# Minibinder recognition of a DUF6933 domain

The target was a DUF6933 domain-containing protein from Gammaproteobacteria.

Target sequence: MTKAVPNLLILKCTTKLQKEIHLKSDDLISITKADENLWSWYANLVVVDDVKCVLFVNERTLFSFIVPNLKPEHFKNLDQIFKNRLILALSNERISGNQINLICPEFVSVNFAKTKNNSVTGTASSLSNRYKRLIKEKEIHQSDAVSKTTHIINTSGMASLQYRSPLEVLERELQYIGYEIQ

Starting binder sequence: NNFASLSRVANYAGRLDAPSGGDEEIQEELRKVEKLLYAASYKGTDADDLLDEAERRLDSAAKLIKKKKKR

Predicted structure:
Amino acid sequence: MTKAVPNLLILKCTTKLQKEIHLKSDDLISITKADENLWSWYANLVVVDDVKCVLFVNERTLFSFIVPNLKPEHFKNLDQIFKNRLILALSNERISGNQINLICPEFVSVNFAKTKNNSVTGTASSLSNRYKRLIKEKEIHQSDAVSKTTHIINTSGMASLQYRSPLEVLERELQYIGYEIQ
Amino acid sequence: NNFASLSRVANYAGRLDAPSGGDEEIQEELRKVEKLLYAASYKGTDADDLLDEAERRLDSAAKLIKKKKKR
């Protein structure tokens, strides 16, 4: 009954991001499963001083990370870049390799979908503005600035999470899944 | 593709038992690894040189950590 670790990650892309990666309606999957789980992500194009970035936000935990300075060739491989940066963001937060494999299994597929208007959309817009401000302040230290900004945001209490941080919620969700698999 | 190698090297980095605020030499190696993994993350392929270097620096950090524990 409990298949806790799917072999599919869903990227719900905004219209702006769909245009950037040249997605057509046939490339977008139809969402028939429950939304807002650990394997469903919101993705949006964020432009800071003509530099293209993508913000990824987990729909269950609101854990987020940003990938800056994307060129056209990167958008052609956004699924791969998403997976690469997801595991680095989790590793930077000291999530164990076993727990990372629950969120992003080695052979997991990434499918693209349209965004839906929900509570995550509003929060993601707010997060976009926070990332923009903090990156603009620290633009001369790209890897360090991104890492520090991501940590600050993911360890900040959020009203939509009853003032828990996205990282706290993520860690609790990973603990719960670990018990269910055993 | 780079994902399996990147994941392996990142997992290795996460397994290191480096004390928080520890030796500056160890922390410098780990910062260099972070930069190498960051660069590798943008590549779909052809990151072998970056990932090999990151692994070499992790090996160096691991040796330094062991030396500090043997005092």
């Amino acid at each position: 009954m409990t298949k806790a670790v799917p072999n599919l990650l869903i990227l719900k892309c905004t219209t702006k991001l769909q245009k950037e990666i040249h997605l057509k309606s046939d490339d977008l999957i139809s969402i028939t499963k429950a939304d807002e789980n650990l394997w469903s992500w919101y993705a949006n194009l964020v432009v800071v001083d003509d530099v293209k970035c993508v913000l990824f936000v987990n729909e269950r935990t609101l854990f987020s990370f940003i990938v800056p300075n994307l060129k056209p060739e990167h958008f052609k491989n956004l699924d791969q870049i998403f997976k690469n940066r997801l595991i680095l963001a989790l590793s930077n937060e000291r999530i164990s390799g076993n727990q990372i494999n629950l969120i992003c299994p080695e052979f997991v597929s990434v499918n693209f979908a349209k965004t839906k208007n929900n509570s995550v959309t509003g929060t993601a817009s707010s997060l976009s503005n926070r990332y923009k401000r903090l990156i603009k302040e620290k633009e001369i230290h790209q890897s360090d600035a991104v890492s520090k900004t991501t940590h600050i945001i993911n360890t900040s209490g959020m009203a939509s999470l009853q003032y828990r941080s996205p990282l706290e919620v993520l860690e609790r969700e990973l603990q719960y899944i670990g018990y269910e698999i055993q | 593709n780079n994902f399996a190698s990147l994941s392996r090297v990142a997992n290795y980095a996460g397994r290191l038992d480096a004390p928080s605020g520890g030796d500056e030499e160890i922390q410098e190696e780990l910062r260099k690894v972070e930069k190498l993994l960051y660069a590798a993350s943008y590549k779909g392929t052809d990151a072998d040189d970056l990932l090999d270097e990151a692994e070499r620096r992790l090996d160096s950090a691991a040796k330094l950590i062991k030396k500090k524990k043997k005092r």

All structures and outcomes here were computed, with a predicted interface score standing in for an assay.

## The binder's helices along target N84 and R85

The first variant, N11->L with S41->Y, was predicted to be severely damaging. In the starting design, binder N11 hydrogen-bonded to the backbone of target G97, while S41 lay against target R85 and bonded through its own backbone to target N84. The variant could not be placed reliably on the target. Leucine has no side-chain group for hydrogen bonding, and tyrosine may have crowded the serine's site, but the two effects could not be separated.

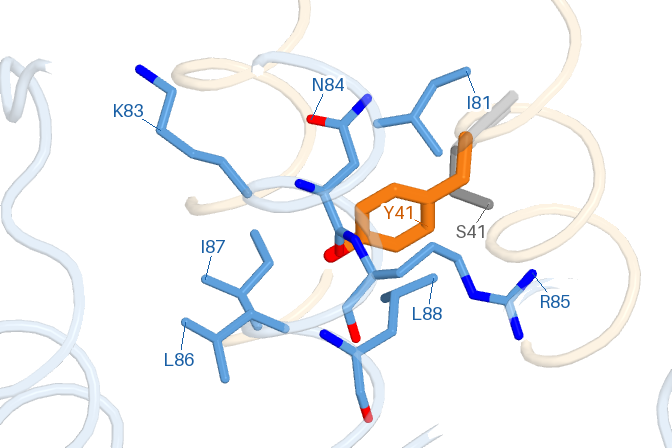
S41->Y overlaid on the earlier pose near target N84, R85 and L88, with the old side chain gray, the new one orange and target residues blue. Throughout, dashed lines are the polar contacts of just the one model drawn; only those that persist from model to model count as bonds in the text.

F3->Y with E34->K was inferior by the score. Binder F3 had nestled among target K83, N84, I87, C104 and E106, whereas the tyrosine packed only against target Q80. The lysine gave up the hydrogen bond from binder E34 to target S147 and found no lasting partner. The added hydroxyl may have suited the phenyl ring's niche poorly, and lysine cannot accept a hydrogen bond as glutamate does.

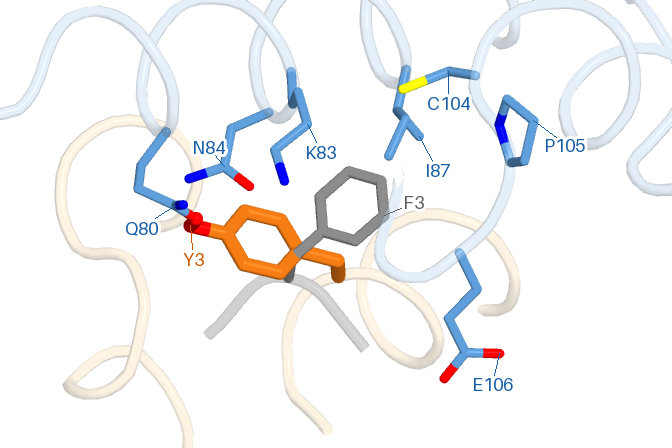
F3->Y with target Q80, K83, N84, I87, C104 and E106.

Combining G14->F and S41->L was predicted to weaken binding greatly. Where binder G14 had only grazed target S91 and R94, the phenylalanine packed against target I87 and I100. The leucine lay against target H74, I81 and R85, its backbone now bonded to H74 instead of N84. The binder had shifted, losing the contact of F3 with target E106 and the hydrogen bonds of A10 and N11 to target S91 and G97. The new hydrophobic contacts apparently did not repay that displacement.

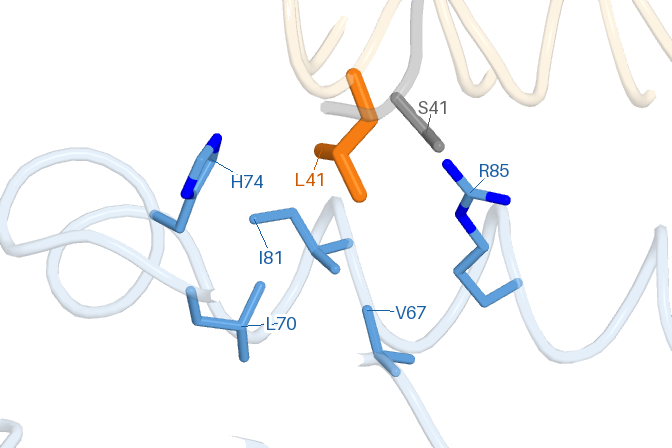
S41->L near target H74, I81 and R85, with the old binder overlaid on the new pose.

The pair E34->T and S41->G was also predicted to be very harmful. Neither new residue kept a persistent contact, so the links to target S147, N84 and R85 disappeared from these positions. Threonine was probably too short to span the gap that glutamate had bridged, and glycine offered no side chain for packing and tends to loosen a helix.

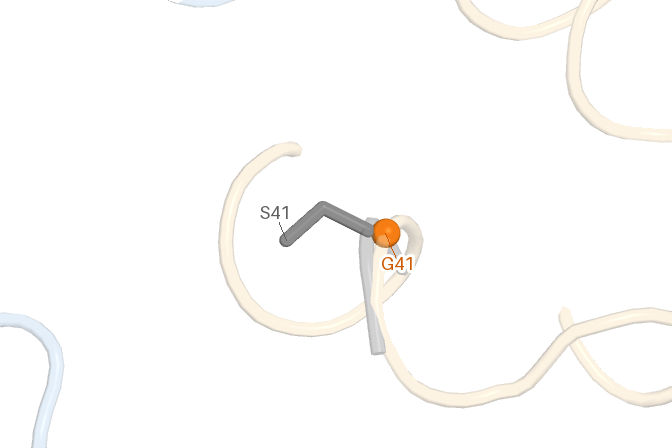
S41->G with the old binder overlaid on the new pose and no target residue near enough to draw.

On its own, S41->Q was predicted to destabilize the complex. The glutamine hydrogen-bonded to target R85 and packed against I81, but its backbone bond went to target H74 in place of N84. As the binder moved, its F3 left target K83, I87 and C104 for H74, N77 and I81. A longer side chain at position 41 thus seemed to disturb the seating of both helices, even while making reasonable contacts of its own.

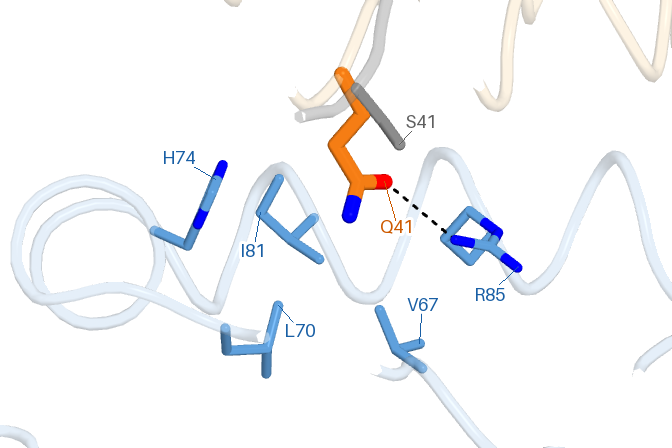
S41->Q near target H74, I81 and R85, with the old binder overlaid on the new pose.

K35->H together with Y42->R scored far below the baseline, which was still the starting design. Binder K35 had merely brushed target S143. Y42, however, had covered target V67, L70 and H74 and hydrogen-bonded to R85 and the backbone of P68. No dependable pose emerged. Replacing that ring with a positive charge close to target R85 was the likelier cause, although it was not tested alone.

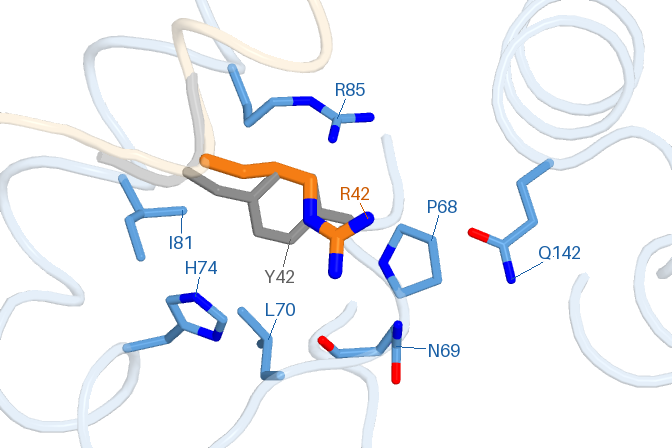
Y42->R overlaid on the earlier pose near target P68, L70, H74 and R85.

## Helix 1 and the surface around target I87

The single substitution S7->F was predicted to strengthen binding. Binder S7 had scarcely reached target I87, while the phenylalanine packed against target I87, G97, I100 and N101. The ring probably covered a hydrophobic patch that serine had left open, with the absence of a side chain on G97 allowing a close approach. This variant became the baseline.

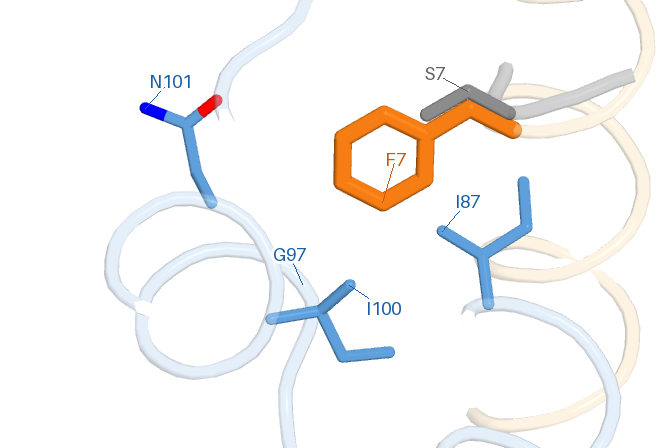
S7->F with target I87, G97, I100 and N101.

N2->H with G14->S was superior by the score, and both were carried forward. Binder position 2 went from no regular contact to a light touch on target N84, and position 14 still only skimmed target S91 and R94. The clearer changes lay elsewhere: binder E34 and Y38 gained hydrogen bonds to target N92, and Y38 packed against target L88. Meanwhile, binder A4, F7 and K43 lost contacts with target E106, N101 and N84, respectively. Serine may have steadied helix 1 relative to glycine, but the local contacts did not explain the gain or assign it to either substitution.

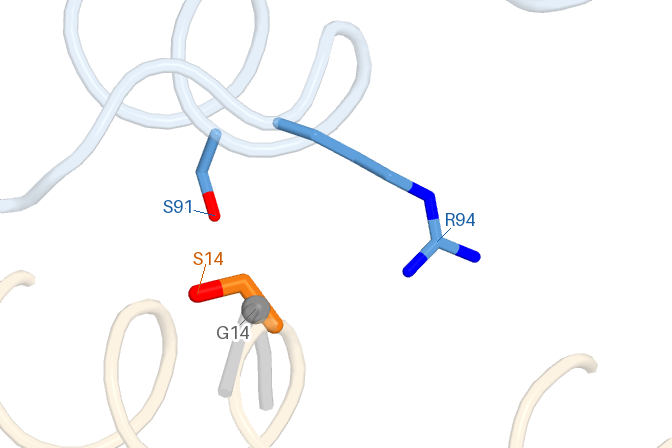
G14->S beside target S91 and R94.

F3->E with E34->S was predicted to destabilize the complex severely. Neither replacement held on to the target, whereas binder F3 had packed against target K83, I87, C104 and E106, and E34 had bonded to target N92 and S147. Binder Y38 also lost its contacts with target L88, N92 and S147, although N11 recovered a bond to the G97 backbone. A carboxylate was presumably ill-suited to a partly nonpolar niche bordered by E106, and serine lacked the reach of glutamate.

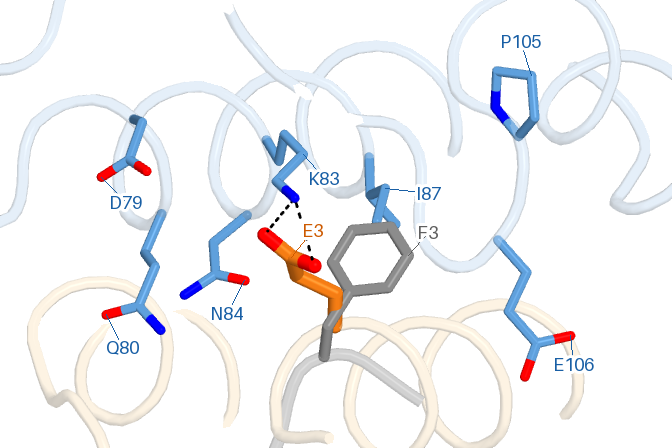
F3->E with target K83, N84, I87 and E106.

The variant bearing A10->N and Y42->E proved far inferior by the score. Binder A10 had bonded through its backbone to target S91; the asparagine instead bonded to the backbone of target N84 and packed against I87 and L88. The glutamate made only glancing contact with target H74 and R85, and the binder slid, again pulling F3 away from target K83, I87 and C104. A charge complementary to R85 apparently could not replace the tyrosine's broad packing, though extra bulk at position 10 may also have driven the shift.

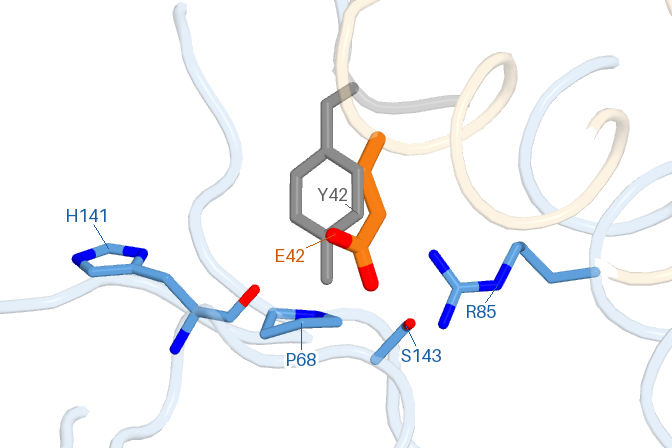
Y42->E near target P68, R85, H141 and S143, with the old binder overlaid on the new pose.

## Helix 2 from target L88 to the V67 patch

L37->I, a change between isomers, was predicted to be strongly damaging. Both residues packed against target L88. Around them, however, binder L6 lost its contact with L88, and A10 and E34 lost hydrogen bonds to target S91 and N92. Binder Y42 gained packing on target P68 and K43 a backbone bond to target N84, evidently without compensating. Isoleucine branches closer to the backbone, which may have altered how the two helices fitted together over L88.

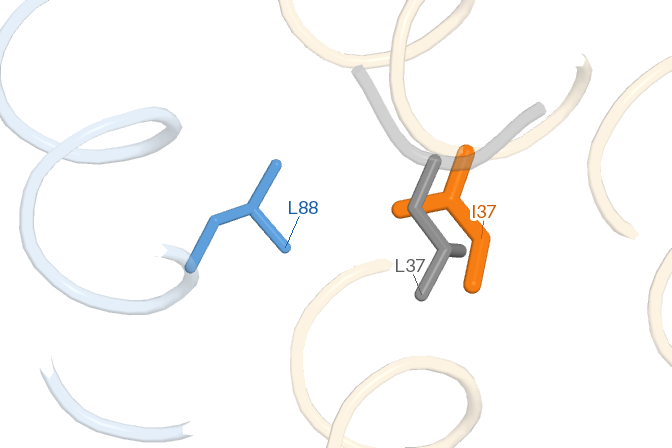
L37->I beside target L88.

A10->S with Y42->K was predicted to weaken binding drastically. The model settled on no credible arrangement, leaving no counterpart to the backbone bond from binder A10 to target S91 or to the many contacts of Y42. Like arginine and glutamate before it, lysine lacked a ring to lay over target V67, L70 and H74. The serine's share in the result remained unknown.

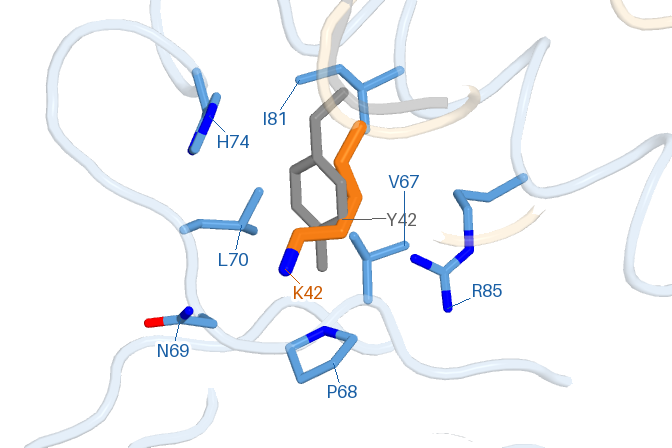
Y42->K overlaid on the earlier pose near target V67, P68, L70, H74 and R85.

Pairing F3->W with Y42->R was likewise predicted to be highly harmful, and the binder's position was again uncertain. Tryptophan may have been too large for the space that binder F3 occupied between target K83, I87, C104 and E106. Yet every variant lacking Y42 had fared badly, so this one said little about tryptophan itself.

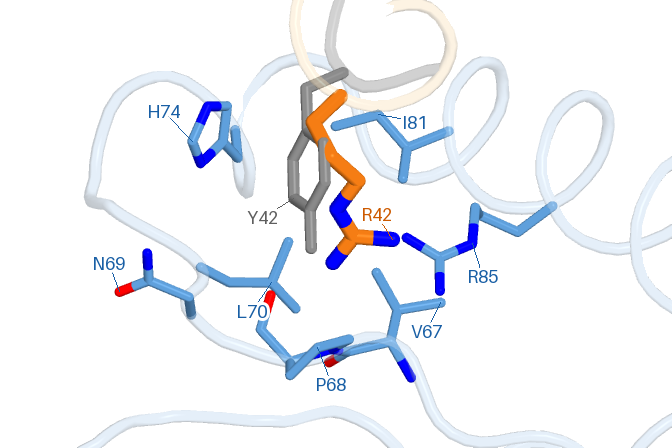
Y42->R overlaid on the earlier pose among target V67, L70, H74, I81 and R85.

## The target's G97 region and the loop after helix 2

N11->S with K43->L fell far below the baseline by the score. Binder N11 by then only brushed target G97 and I100, and serine was similarly loose against S91 and G97. The leucine kept a faint contact with target N84 but not the lysine's with Q80. Although binder H2 gained a hydrogen bond to N84, L6 and Y38 both came off target L88, and E34 lost its bond to target N92. These distant losses may account for the result, but the substituted sites gave no clear reason for them.

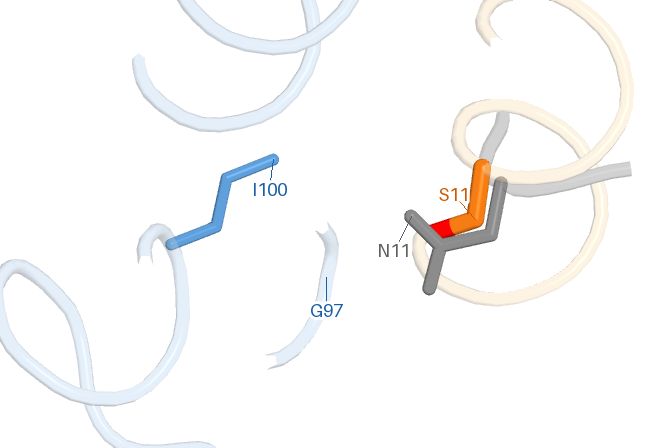
N11->S near target G97 and I100.

At the same positions, N11->Q with K43->G was predicted to be advantageous. The glutamine hydrogen-bonded to target S91 and to the backbones of target I95 and G97, while the glycine gave up the lysine's marginal contacts. Binder S14 gained a bond to the S91 backbone, although A10 lost its bond to S91 and Y42 its bond to target R85. One extra methylene plausibly brought the amide within reach of groups that asparagine had been missing, but the glycine may also have contributed. Both substitutions entered the baseline.

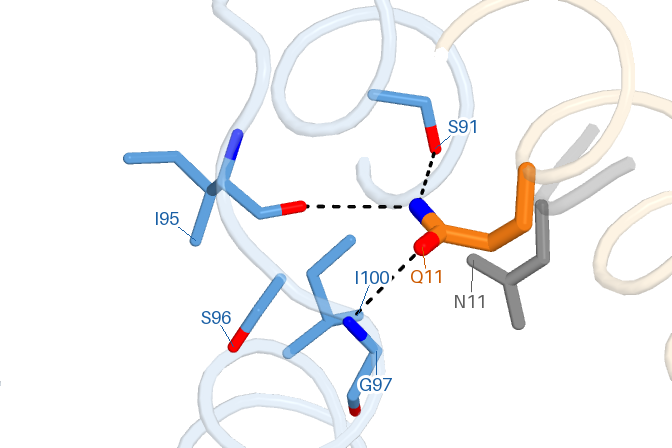
N11->Q with target S91, I95, S96, G97 and I100.

G44->V with S60->K was predicted to be tolerated, leaving the score about level. Neither binder position, one in the loop and one in helix 3, engaged the target before or after. Binder S14 exchanged its hydrogen bond to target S91 for packing, and Y42 regained its bond to target R85. These small adjustments brought no evident net benefit, and the baseline was kept.

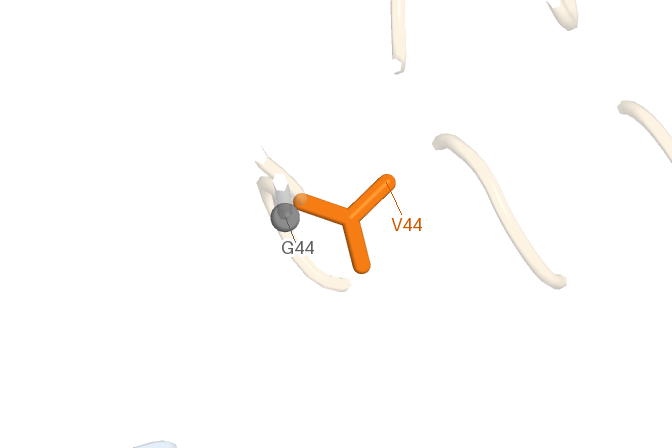
G44->V, with no target residue near enough to draw.

## Binder Y38 and helix 3

Y38->V with K68->L was predicted to destabilize the complex greatly. Binder Y38 had lain across target R85, L88 and S147 and hydrogen-bonded to N92, whereas K68 had no regular target contact. The variant yielded no trustworthy pose. Valine could supply neither the ring's surface nor its hydroxyl, but the accompanying substitution left the cause open.

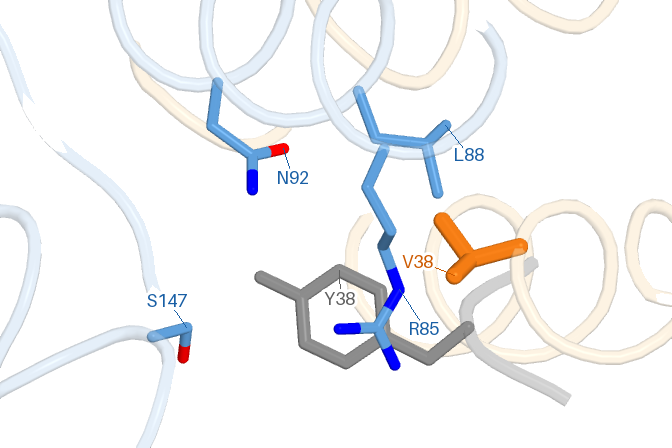
Y38->V overlaid on the earlier pose near target R85, L88, N92 and S147.

K68->L alone was also predicted to be severely damaging, again without a reliable pose. Interface contacts could not explain this, since binder K68 made no lasting ones. A hydrophobic residue there may have changed how helix 3 packed within the binder. Because this substitution sufficed for a large loss, the preceding outcome could not be attributed to Y38->V.

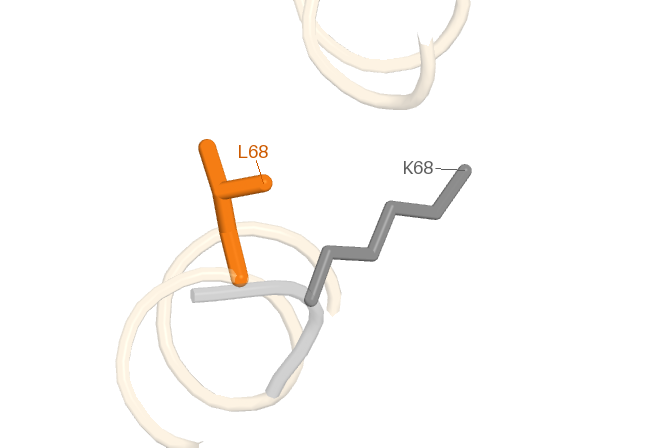
K68->L overlaid on the earlier pose, with no target residue near enough to draw.

## The assembled interface

The best design carried N2->H, S7->F, N11->Q, G14->S and K43->G. It was far superior to the starting design by the score, and its interface was predicted with confidence.

Final binder sequence: NHFASLFRVAQYASRLDAPSGGDEEIQEELRKVEKLLYAASYGGTDADDLLDEAERRLDSAAKLIKKKKKR

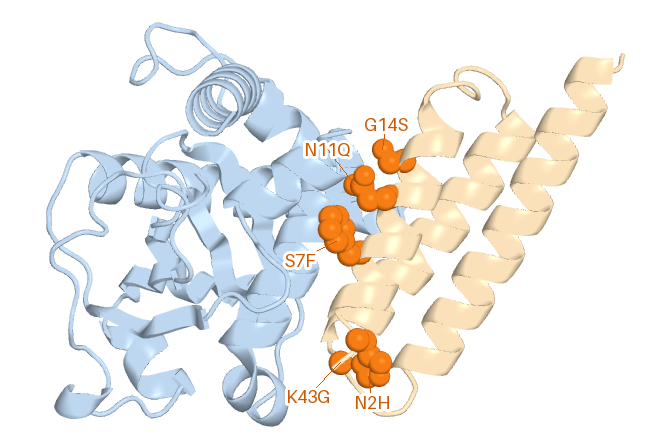
The whole final complex, with the target pale blue, the binder pale orange and side chains that differ from the start as orange spheres.

## What this target wants from a binder

On binder helix 1, the predictions favored nonpolar side chains around target I87: F3 toward K83 and C104, L6 toward L88, and F7 over G97 and I100. The ring at position 7 was the only gain traced to a single substitution. Farther along, the preferred chemistry was polar, with Q11 reaching target S91 and the I95 and G97 backbones, S14 bonding to the S91 backbone, and the unvaried D17 forming a salt bridge with target R94.

On helix 2, they favored leucine at 37 against target L88, a compact serine at 41 beside target N84 and R85, and tyrosine at 42 over target V67, L70 and H74. Binder Y38 added packing and a bond to target N92, and E34 reached target S147 despite the like charge of nearby D144. The evidence for positions 3, 34, 38 and 42 came only from paired substitutions and was correspondingly less certain.

The predictions argued against charged replacements for the rings at binder positions 3 and 42, shortening or reversing the charge of E34, enlarging or removing the side chain at 41, isoleucine at 37, and leucine at 68. Overall, they favored contacts added while both helices stayed in place over contacts gained by shifting the binder.